A glutamate on a loop of the target, a cupin domain-containing protein from Bacteroidota, sits between two other acidic residues, and both chains of the starting antibody Fv close around it. All structures here are computed, and each effect on binding comes from calculation rather than experiment.

The target: MNIAKEITFNVDKPFVLPIRKTETVHIFALGLLKEQIFAKHKTQIPALLVVLQGSILFRINSEEIRLAALDTYQIPIDTEHDVTGLDEENIFMITKEKA

The starting Fv: VH: QVQLVQSGAEVKKTGSSVKVSCKASGYIFLLLNIHWVRQAPGQALEWMGHFNPLRDTEKYNDKFKGRVTLTVDRSMSTAYMELSSLRSEDTAMYYCKTDINLEDYWGQGTMVTVSS VL: DIVMTQSPDSLAVSLGERATINCKSSQSLLNKYSKKDLLTWYQQKPGQPPKLLIYWASTRASGVPDRFSGSGSGTDFTLTISSLQAEDVAVYYCQNSRKKPYTFGQGTKVEIK

Backbone model:
Amino acid sequence: MNIAKEITFNVDKPFVLPIRKTETVHIFALGLLKEQIFAKHKTQIPALLVVLQGSILFRINSEEIRLAALDTYQIPIDTEHDVTGLDEENIFMITKEKA
Amino acid sequence: QVQLVQSGAEVKKTGSSVKVSCKASGYIFLLLNIHWVRQAPGQALEWMGHFNPLRDTEKYNDKFKGRVTLTVDRSMSTAYMELSSLRSEDTAMYYCKTDINLEDYWGQGTMVTVSS
Amino acid sequence: DIVMTQSPDSLAVSLGERATINCKSSQSLLNKYSKKDLLTWYQQKPGQPPKLLIYWASTRASGVPDRFSGSGSGTDFTLTISSLQAEDVAVYYCQNSRKKPYTFGQGTKVEIK
């Protein structure tokens, strides 16, 4: 599977690409167009965000954090966050892993 | 340092084609879209389109319908804009640009002069 | 296509005085999800490519002096230079950054009186 080829960008909503799901691991990629938002979320499982293409605005705890391609961010549990695309087409990956 | 270096000025006759290059350095070329914008002398800027070098996909301004072709050479980190069926009104400065974290970077511009 | 209309076409202002440029879009530039107005301002000096001044209608780009400010929302936007400096002589463009094609205003030439 090539994530960049499997992603379909849609003007109406973010595209979610399933990659792997087990009892302990959930990995998916997201495609965001420019200024498209992956709406506010909480996670009950620790998550790692990796930017694969473009750049994103990550909002958490009243802060705005710019993440460029190949940046990573560890998302704490039970904390509201959202993601906005900054380049024309943006791809990031979320890995959730249970302890 | 991010740099976009464009090919030199061109003088063309109406009905011919021009291909402008834009060599990128200072970042990983595949990771960002690249845009083309032109400006006729004394006129407003016009967005022509963009290209995603990772996906090998493009979007065009319909105003240039069928006359503009955007491509890349990944091995050389270089973007190309080709404009065909040139008219005198295509005389303009042609720019490539990219955006990194809400900072933009522009090539120096390529003047294309079209005469009959 | 979203039509961007600037006023005035040219403006002469004394050093240290305020310059005001208006930009009107034919459609709203508000992104209802992010609550950002997707309006960009550029400065272009002779012989140079455009330089980003303001994005999201009111956010200054890195390295842009505090005398530059953007305001407005929806369809009506303003660029203000609070105290004009000699180096601010340029043409200023607003751009629709919401919807392709990303159209530009016709430009406003700012000169020192």

Numbering runs sequentially along each chain, and residues without a heavy-chain or light-chain label are the target's. That glutamate is Glu88, flanked by Asp87 and Glu89. The heavy chain also covers Gln53, Gly54 and Arg66, while the light chain reaches Glu35.

We begin with heavy-chain N33A+R55I. The asparagine rests on Glu88 and makes a backbone hydrogen bond to Asp87. The arginine pairs with Glu89, hydrogen-bonds to the backbone of Ala4 and Ile7, and lies against Ala4 and Phe9. For this pair, predicted binding gets far worse. No reliable pose emerges, but isoleucine cannot supply the arginine's charge or hydrogen bonds, a plausible part of the cost.

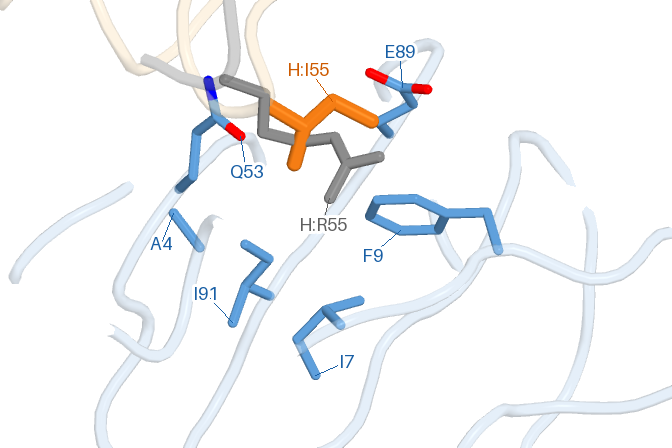
Heavy-chain R55I laid onto the earlier pose near Ala4, Ile7, Phe9 and Glu89, with the old side chain gray, the new one orange and target residues blue. In every panel, a dashed line is a polar contact in that particular model; the text goes by what most predictions agree on, which may be fewer bonds.

Next, heavy-chain N33D joins light-chain K100S, which replaces a lysine salt-bridged to Glu88. Once they are introduced, the modelled interaction weakens sharply, and the binder's placement is uncertain. Adding a negative charge and removing a positive one probably both go against this acidic loop.

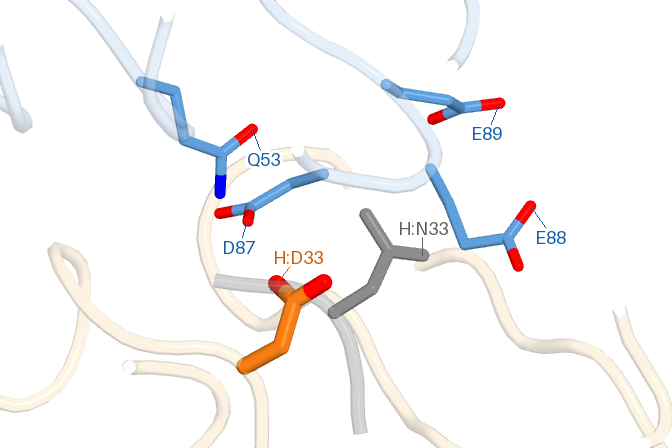
Heavy-chain N33D beside Asp87, Glu88 and Glu89.

Heavy-chain L102W enlarges a CDR-H3 leucine lying against Arg66 and Leu86. Predicted affinity stays about level with the running best, still the starting design. Tryptophan touches the same two residues, while the bond from heavy-chain Asn33 to Asp87 and the contact of heavy-chain Asn101 with Ala68 disappear. There seems to be room for bulk but no reward, and the leucine stays.

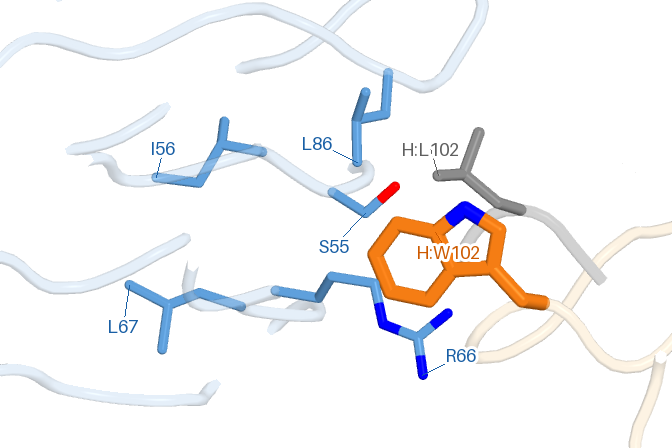
Heavy-chain L102W with Arg66 and Leu86.

Heavy-chain L32S shrinks the CDR-H1 leucine that covers Gly54. With it, the binder is expected to bind far less tightly, and the complex cannot be modelled with confidence. Glycine has no side chain to offer, so the binder presumably has to fill this space, and serine is too short.

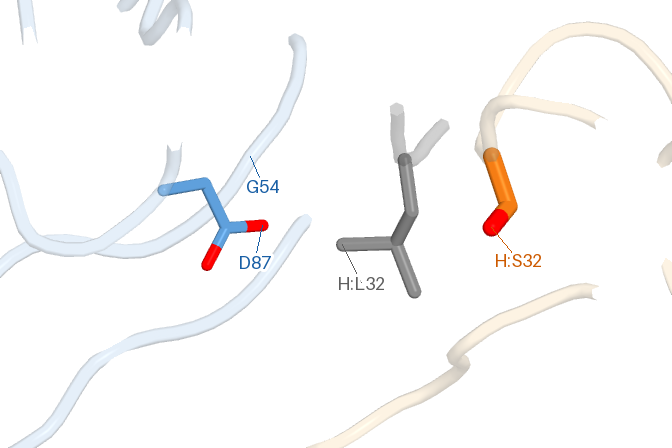
Heavy-chain L32S near Gly54 and Asp87.

Heavy-chain L54F replaces a leucine touching Ala4 and Gln53, while light-chain W56M replaces a tryptophan that leans on Glu35 and Leu57 and hydrogen-bonds to the former. Predicted binding after these edits is much reduced, with no dependable pose. The missing indole could be responsible, or crowding by the phenylalanine.

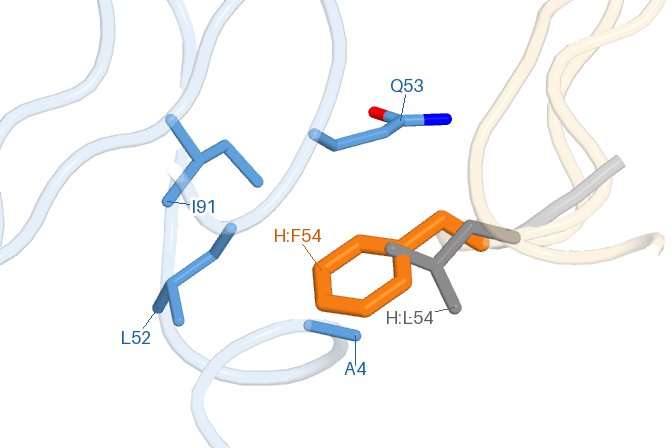
Heavy-chain L54F near Ala4, Leu52, Gln53 and Ile91.

Heavy-chain N33L+N101D changes the asparagine over Glu88 and another that touches Arg66 and Ala68, its backbone bonded to Arg66. Here the computed binding gets worse, and the model settles on no clear arrangement. Aspartate might seem a natural partner for Arg66, but the acidic loop is also close. Either edit could be the cause.

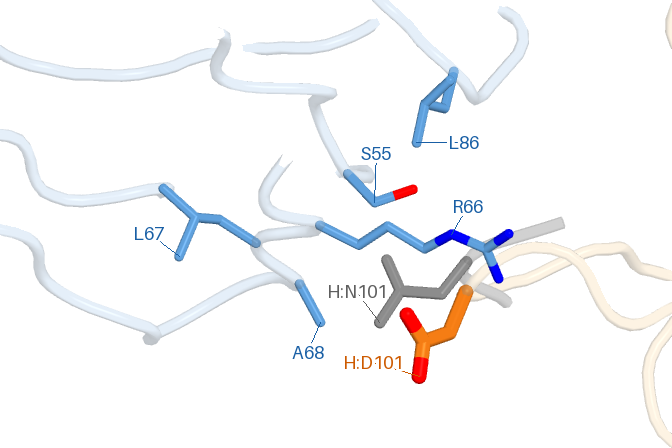
Heavy-chain N101D overlaid on the earlier pose near Arg66, Ala68 and Leu86.

Heavy-chain R55W+L102P replaces the arginine paired with Glu89 and the leucine on Arg66 and Leu86. Once both are in, the predicted interaction weakens greatly, leaving the pose unresolved. Tryptophan is unlikely to reproduce the arginine's hydrogen bonds, and proline may distort CDR-H3.

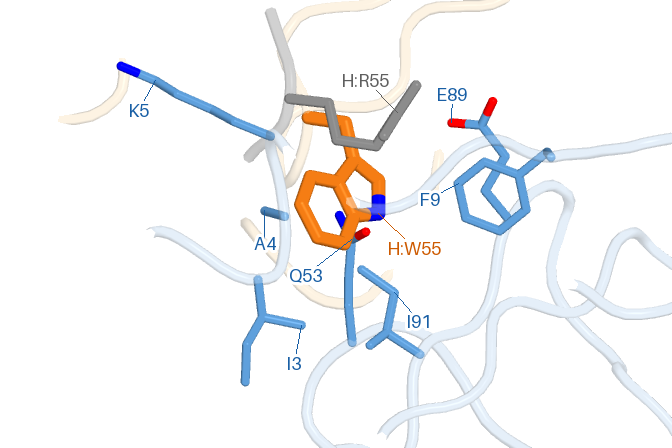
Heavy-chain R55W overlaid on the earlier pose near Ala4, Phe9 and Glu89.

Heavy-chain N52D alters a CDR-H2 asparagine hydrogen-bonded to Gln53 and Glu89, and light-chain L38M a leucine resting on Glu35. Predicted affinity falls far below the running best. There is no trustworthy structure to inspect, but I suspect the aspartate, which trades a hydrogen-bond donor for a negative charge facing Glu89.

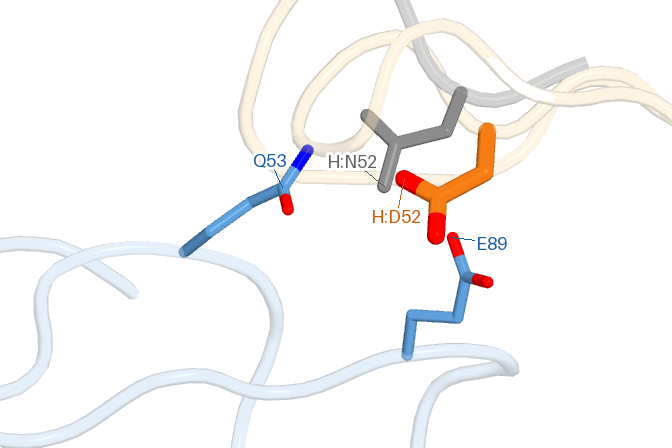
Heavy-chain N52D placed on the earlier pose beside Gln53 and Glu89.

Heavy-chain L32N makes the residue over Gly54 polar, and light-chain Y33I replaces a tyrosine touching Ile37. With these, the binder is expected to hold far less tightly, and its docking is uncertain. Asparagine, like serine, may cover Gly54 poorly, though losing the tyrosine ring could also matter.

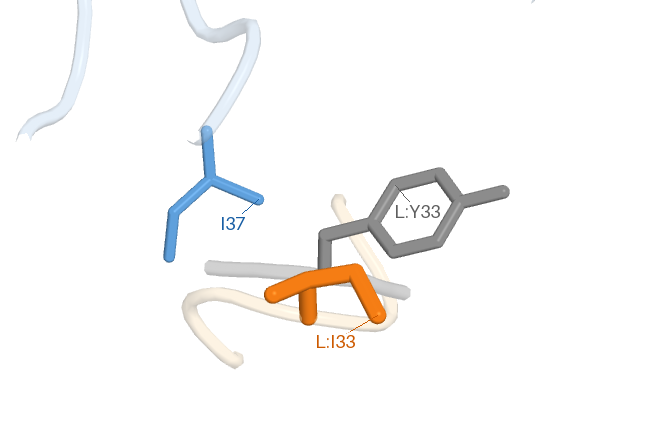
Light-chain Y33I placed on the earlier pose next to Ile37.

Light-chain L38F+Y102G changes the leucine on Glu35 and a CDR-L3 tyrosine that both rests on Glu88 and hydrogen-bonds to it. Modelled binding afterwards is reduced, again without a convincing pose. Glycine gives up both of the tyrosine's roles, and the phenylalanine may be too large.

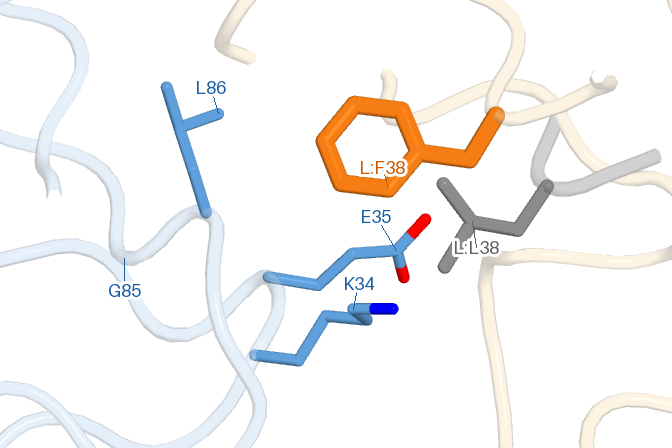
Light-chain L38F near Lys34, Glu35 and Leu86.

Heavy-chain L32H returns to the leucine over Gly54. This time predicted binding gets better, and the design becomes the running best. Histidine still covers Gly54 and adds a hydrogen bond to Asp87. Heavy-chain Asn33 loses its bond to Asp87, while the backbone of heavy-chain Asn101 gains one to Ser55. The ring probably supplies bulk that serine and asparagine lack, along with a polar edge.

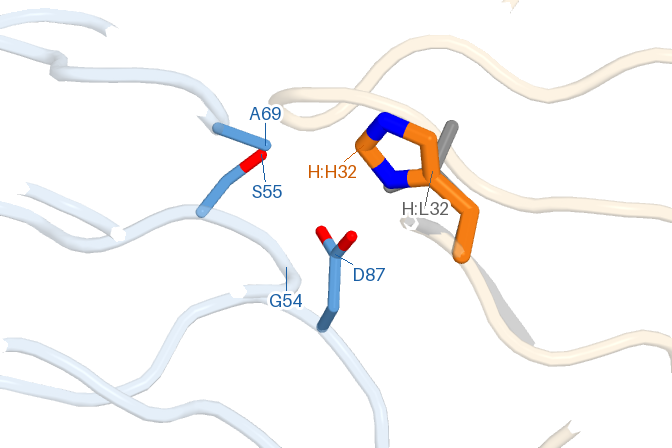
Heavy-chain L32H with Gly54, Ser55 and Asp87.

On that background, heavy-chain R55K swaps the arginine contacting Ala4, Ile7, Phe9 and Glu89, and light-chain K36R the lysine paired with Glu64. Once they are introduced, the predicted interaction strengthens, and both carry forward. The new lysine keeps the backbone hydrogen bonds and packing but loses the Glu89 salt bridge, which therefore looks dispensable. The new arginine pairs with Glu35 instead, despite nearing the like-charged Arg59, and light-chain Tyr55 loses a hydrogen bond to Arg66. These contacts do not clearly explain the gain.

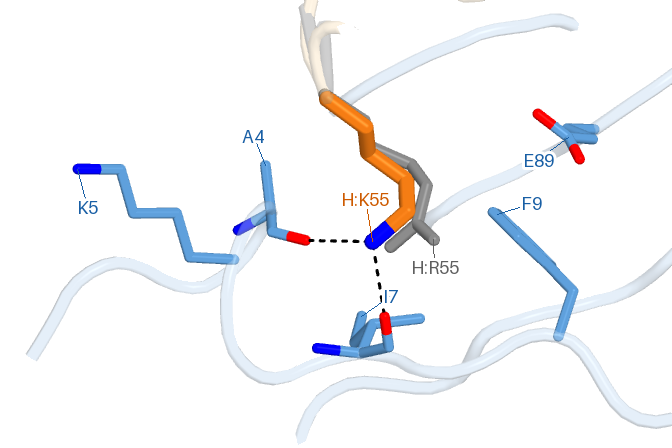
Heavy-chain R55K with Ala4, Ile7, Phe9 and Glu89.

Heavy-chain N52L, alone, replaces the asparagine bridging Gln53 and Glu89. Computed affinity drops far below the running best, and no firm pose is found. Leucine is similar in size but its side chain cannot hydrogen-bond. Taken with the aspartate design, this suggests the spot needs a neutral donor.

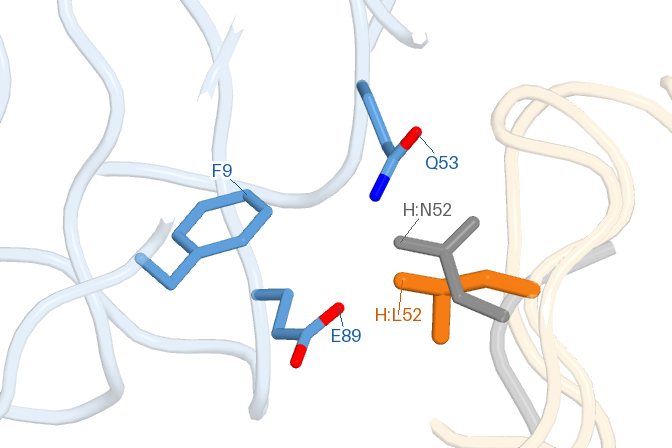
Heavy-chain N52L near Phe9, Gln53 and Glu89.

Heavy-chain N33I and light-chain L38V put β-branched residues in place of the asparagine on Glu88 and the leucine on Glu35. With both, the binder is expected to bind more tightly, giving a new running best. Isoleucine spans Glu88 and Glu89, and valine still touches Glu35. Light-chain Ser34 now meets Glu35, and the backbone of light-chain Ser97 bonds to Lys34, though the heavy chain loses a contact each with Asp87 and Glu89. A closer fit may explain the gain, but neither edit can be credited alone.

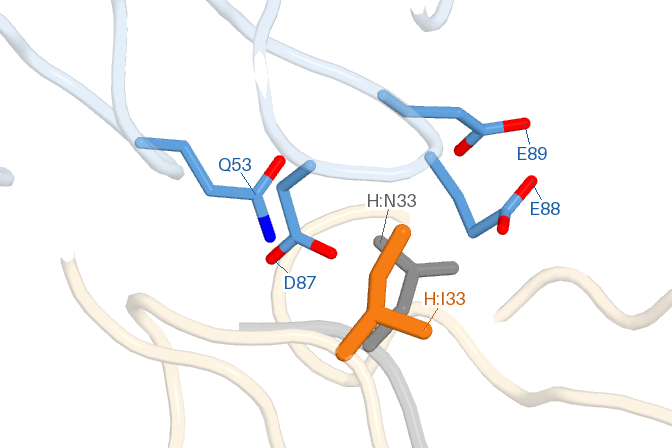
Heavy-chain N33I with Asp87, Glu88 and Glu89.

Heavy-chain H35Y replaces a histidine against Glu88, and light-chain W56M the tryptophan bonded to Glu35, which now also touches Leu57 and Leu86. Predicted binding after this pair is greatly reduced. The tyrosine gains hydrogen bonds to Asp87 and the Glu88 backbone, but methionine keeps only packing on Glu35. Both designs containing W56M fare badly, which points to the tryptophan without isolating it.

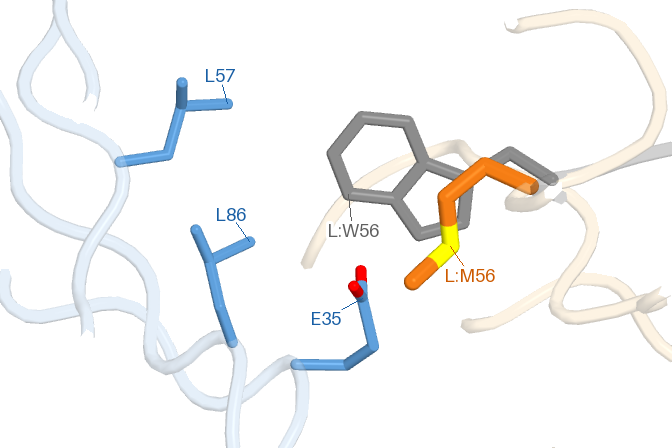
Light-chain W56M with Glu35, Leu57 and Leu86.

Heavy-chain L54N changes the leucine on Ala4 and Gln53, and light-chain Y33W a tyrosine that by now only grazes Val11, Asp12, Glu35 and Ile37. Here predicted binding stays about where it was, and neither edit is kept. The asparagine hydrogen-bonds to Gln53, and the tryptophan lies against Val11, Leu33, Glu35 and Gln36. However, heavy-chain Leu30 and Asn52 lose their bonds to Gln53, and light-chain Arg36 switches from Glu35 to Glu64, so gains and losses may cancel.

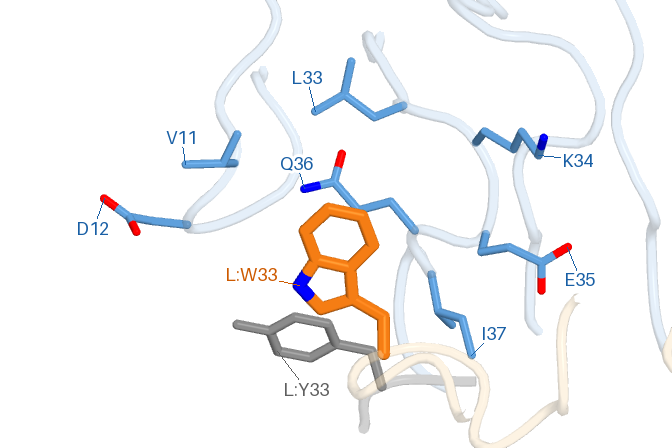
Light-chain Y33W with Val11, Leu33, Glu35 and Gln36.

Heavy-chain N52D+N101D acidifies two asparagines, one bonded to Gln53 and Glu89, the other touching Ser55, Arg66 and Ala68. Once they are introduced, the modelled interaction weakens severely, and the pose becomes unreliable. Repulsion from the acidic patch is a likely reason, consistent with both earlier designs carrying one of these aspartates.

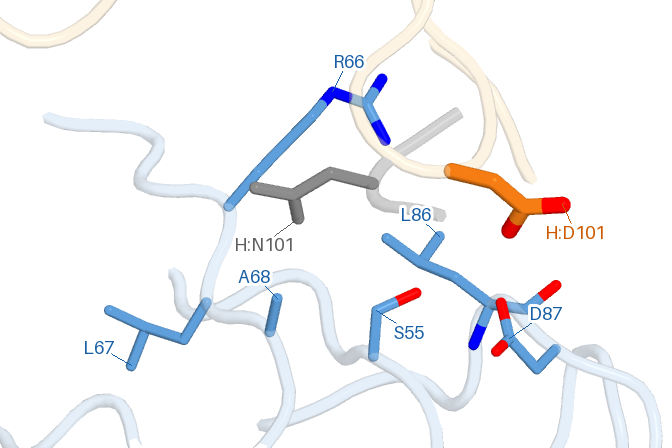
Heavy-chain N101D near Ser55, Arg66, Ala68 and Asp87.

Heavy-chain K55D reverses the charge of the lysine bonded to the Ala4 and Ile7 backbone, and light-chain K100L removes the lysine paired with Glu88. Predicted affinity ends far below the running best, with no credible complex. Aspartate cannot donate to backbone carbonyls, nor leucine form a salt bridge, so both probably contribute.

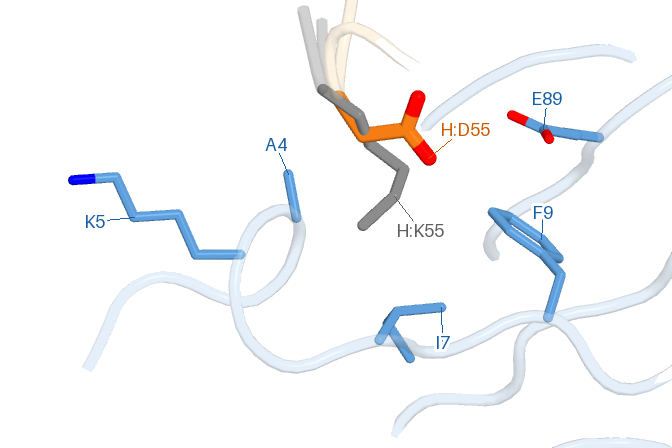
Heavy-chain K55D superposed on the earlier pose near Ala4, Ile7, Phe9 and Glu89.

The best design overall carries heavy-chain L32H+N33I+R55K and light-chain K36R+L38V. It is predicted to bind far better than the start, with a confidently modelled interface, although that model no longer shows the bond from heavy-chain His32 to Asp87.

Its sequence: VH: QVQLVQSGAEVKKTGSSVKVSCKASGYIFLLHIIHWVRQAPGQALEWMGHFNPLKDTEKYNDKFKGRVTLTVDRSMSTAYMELSSLRSEDTAMYYCKTDINLEDYWGQGTMVTVSS VL: DIVMTQSPDSLAVSLGERATINCKSSQSLLNKYSKRDVLTWYQQKPGQPPKLLIYWASTRASGVPDRFSGSGSGTDFTLTISSLQAEDVAVYYCQNSRKKPYTFGQGTKVEIK

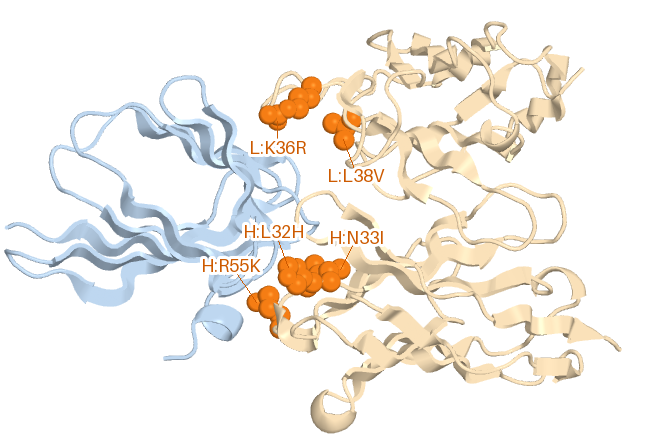
The whole final complex, with the target pale blue, the binder pale orange and side chains that differ from the start as orange spheres.

What the predictions favor is a binder that meets the acidic loop with donors, positive charge and close packing. The single edits give the firmest guidance: histidine at heavy-chain 32 to cover Gly54, asparagine at heavy-chain 52 to bridge Gln53 and Glu89, and no benefit from tryptophan over leucine at heavy-chain 102.

The paired edits suggest, less securely, a long basic side chain at heavy-chain 55 for the Ala4 and Ile7 backbone, and heavy-chain Ile33 with light-chain Lys100 and Tyr102 around Glu88. Around Glu35 they favor light-chain Trp56, Arg36 and the compact Val38. Avoid a small residue over Gly54, the loss of donors facing the glutamates, and new acidic side chains near Asp87, Glu88 and Glu89: every design that adds an aspartate is predicted to bind worse.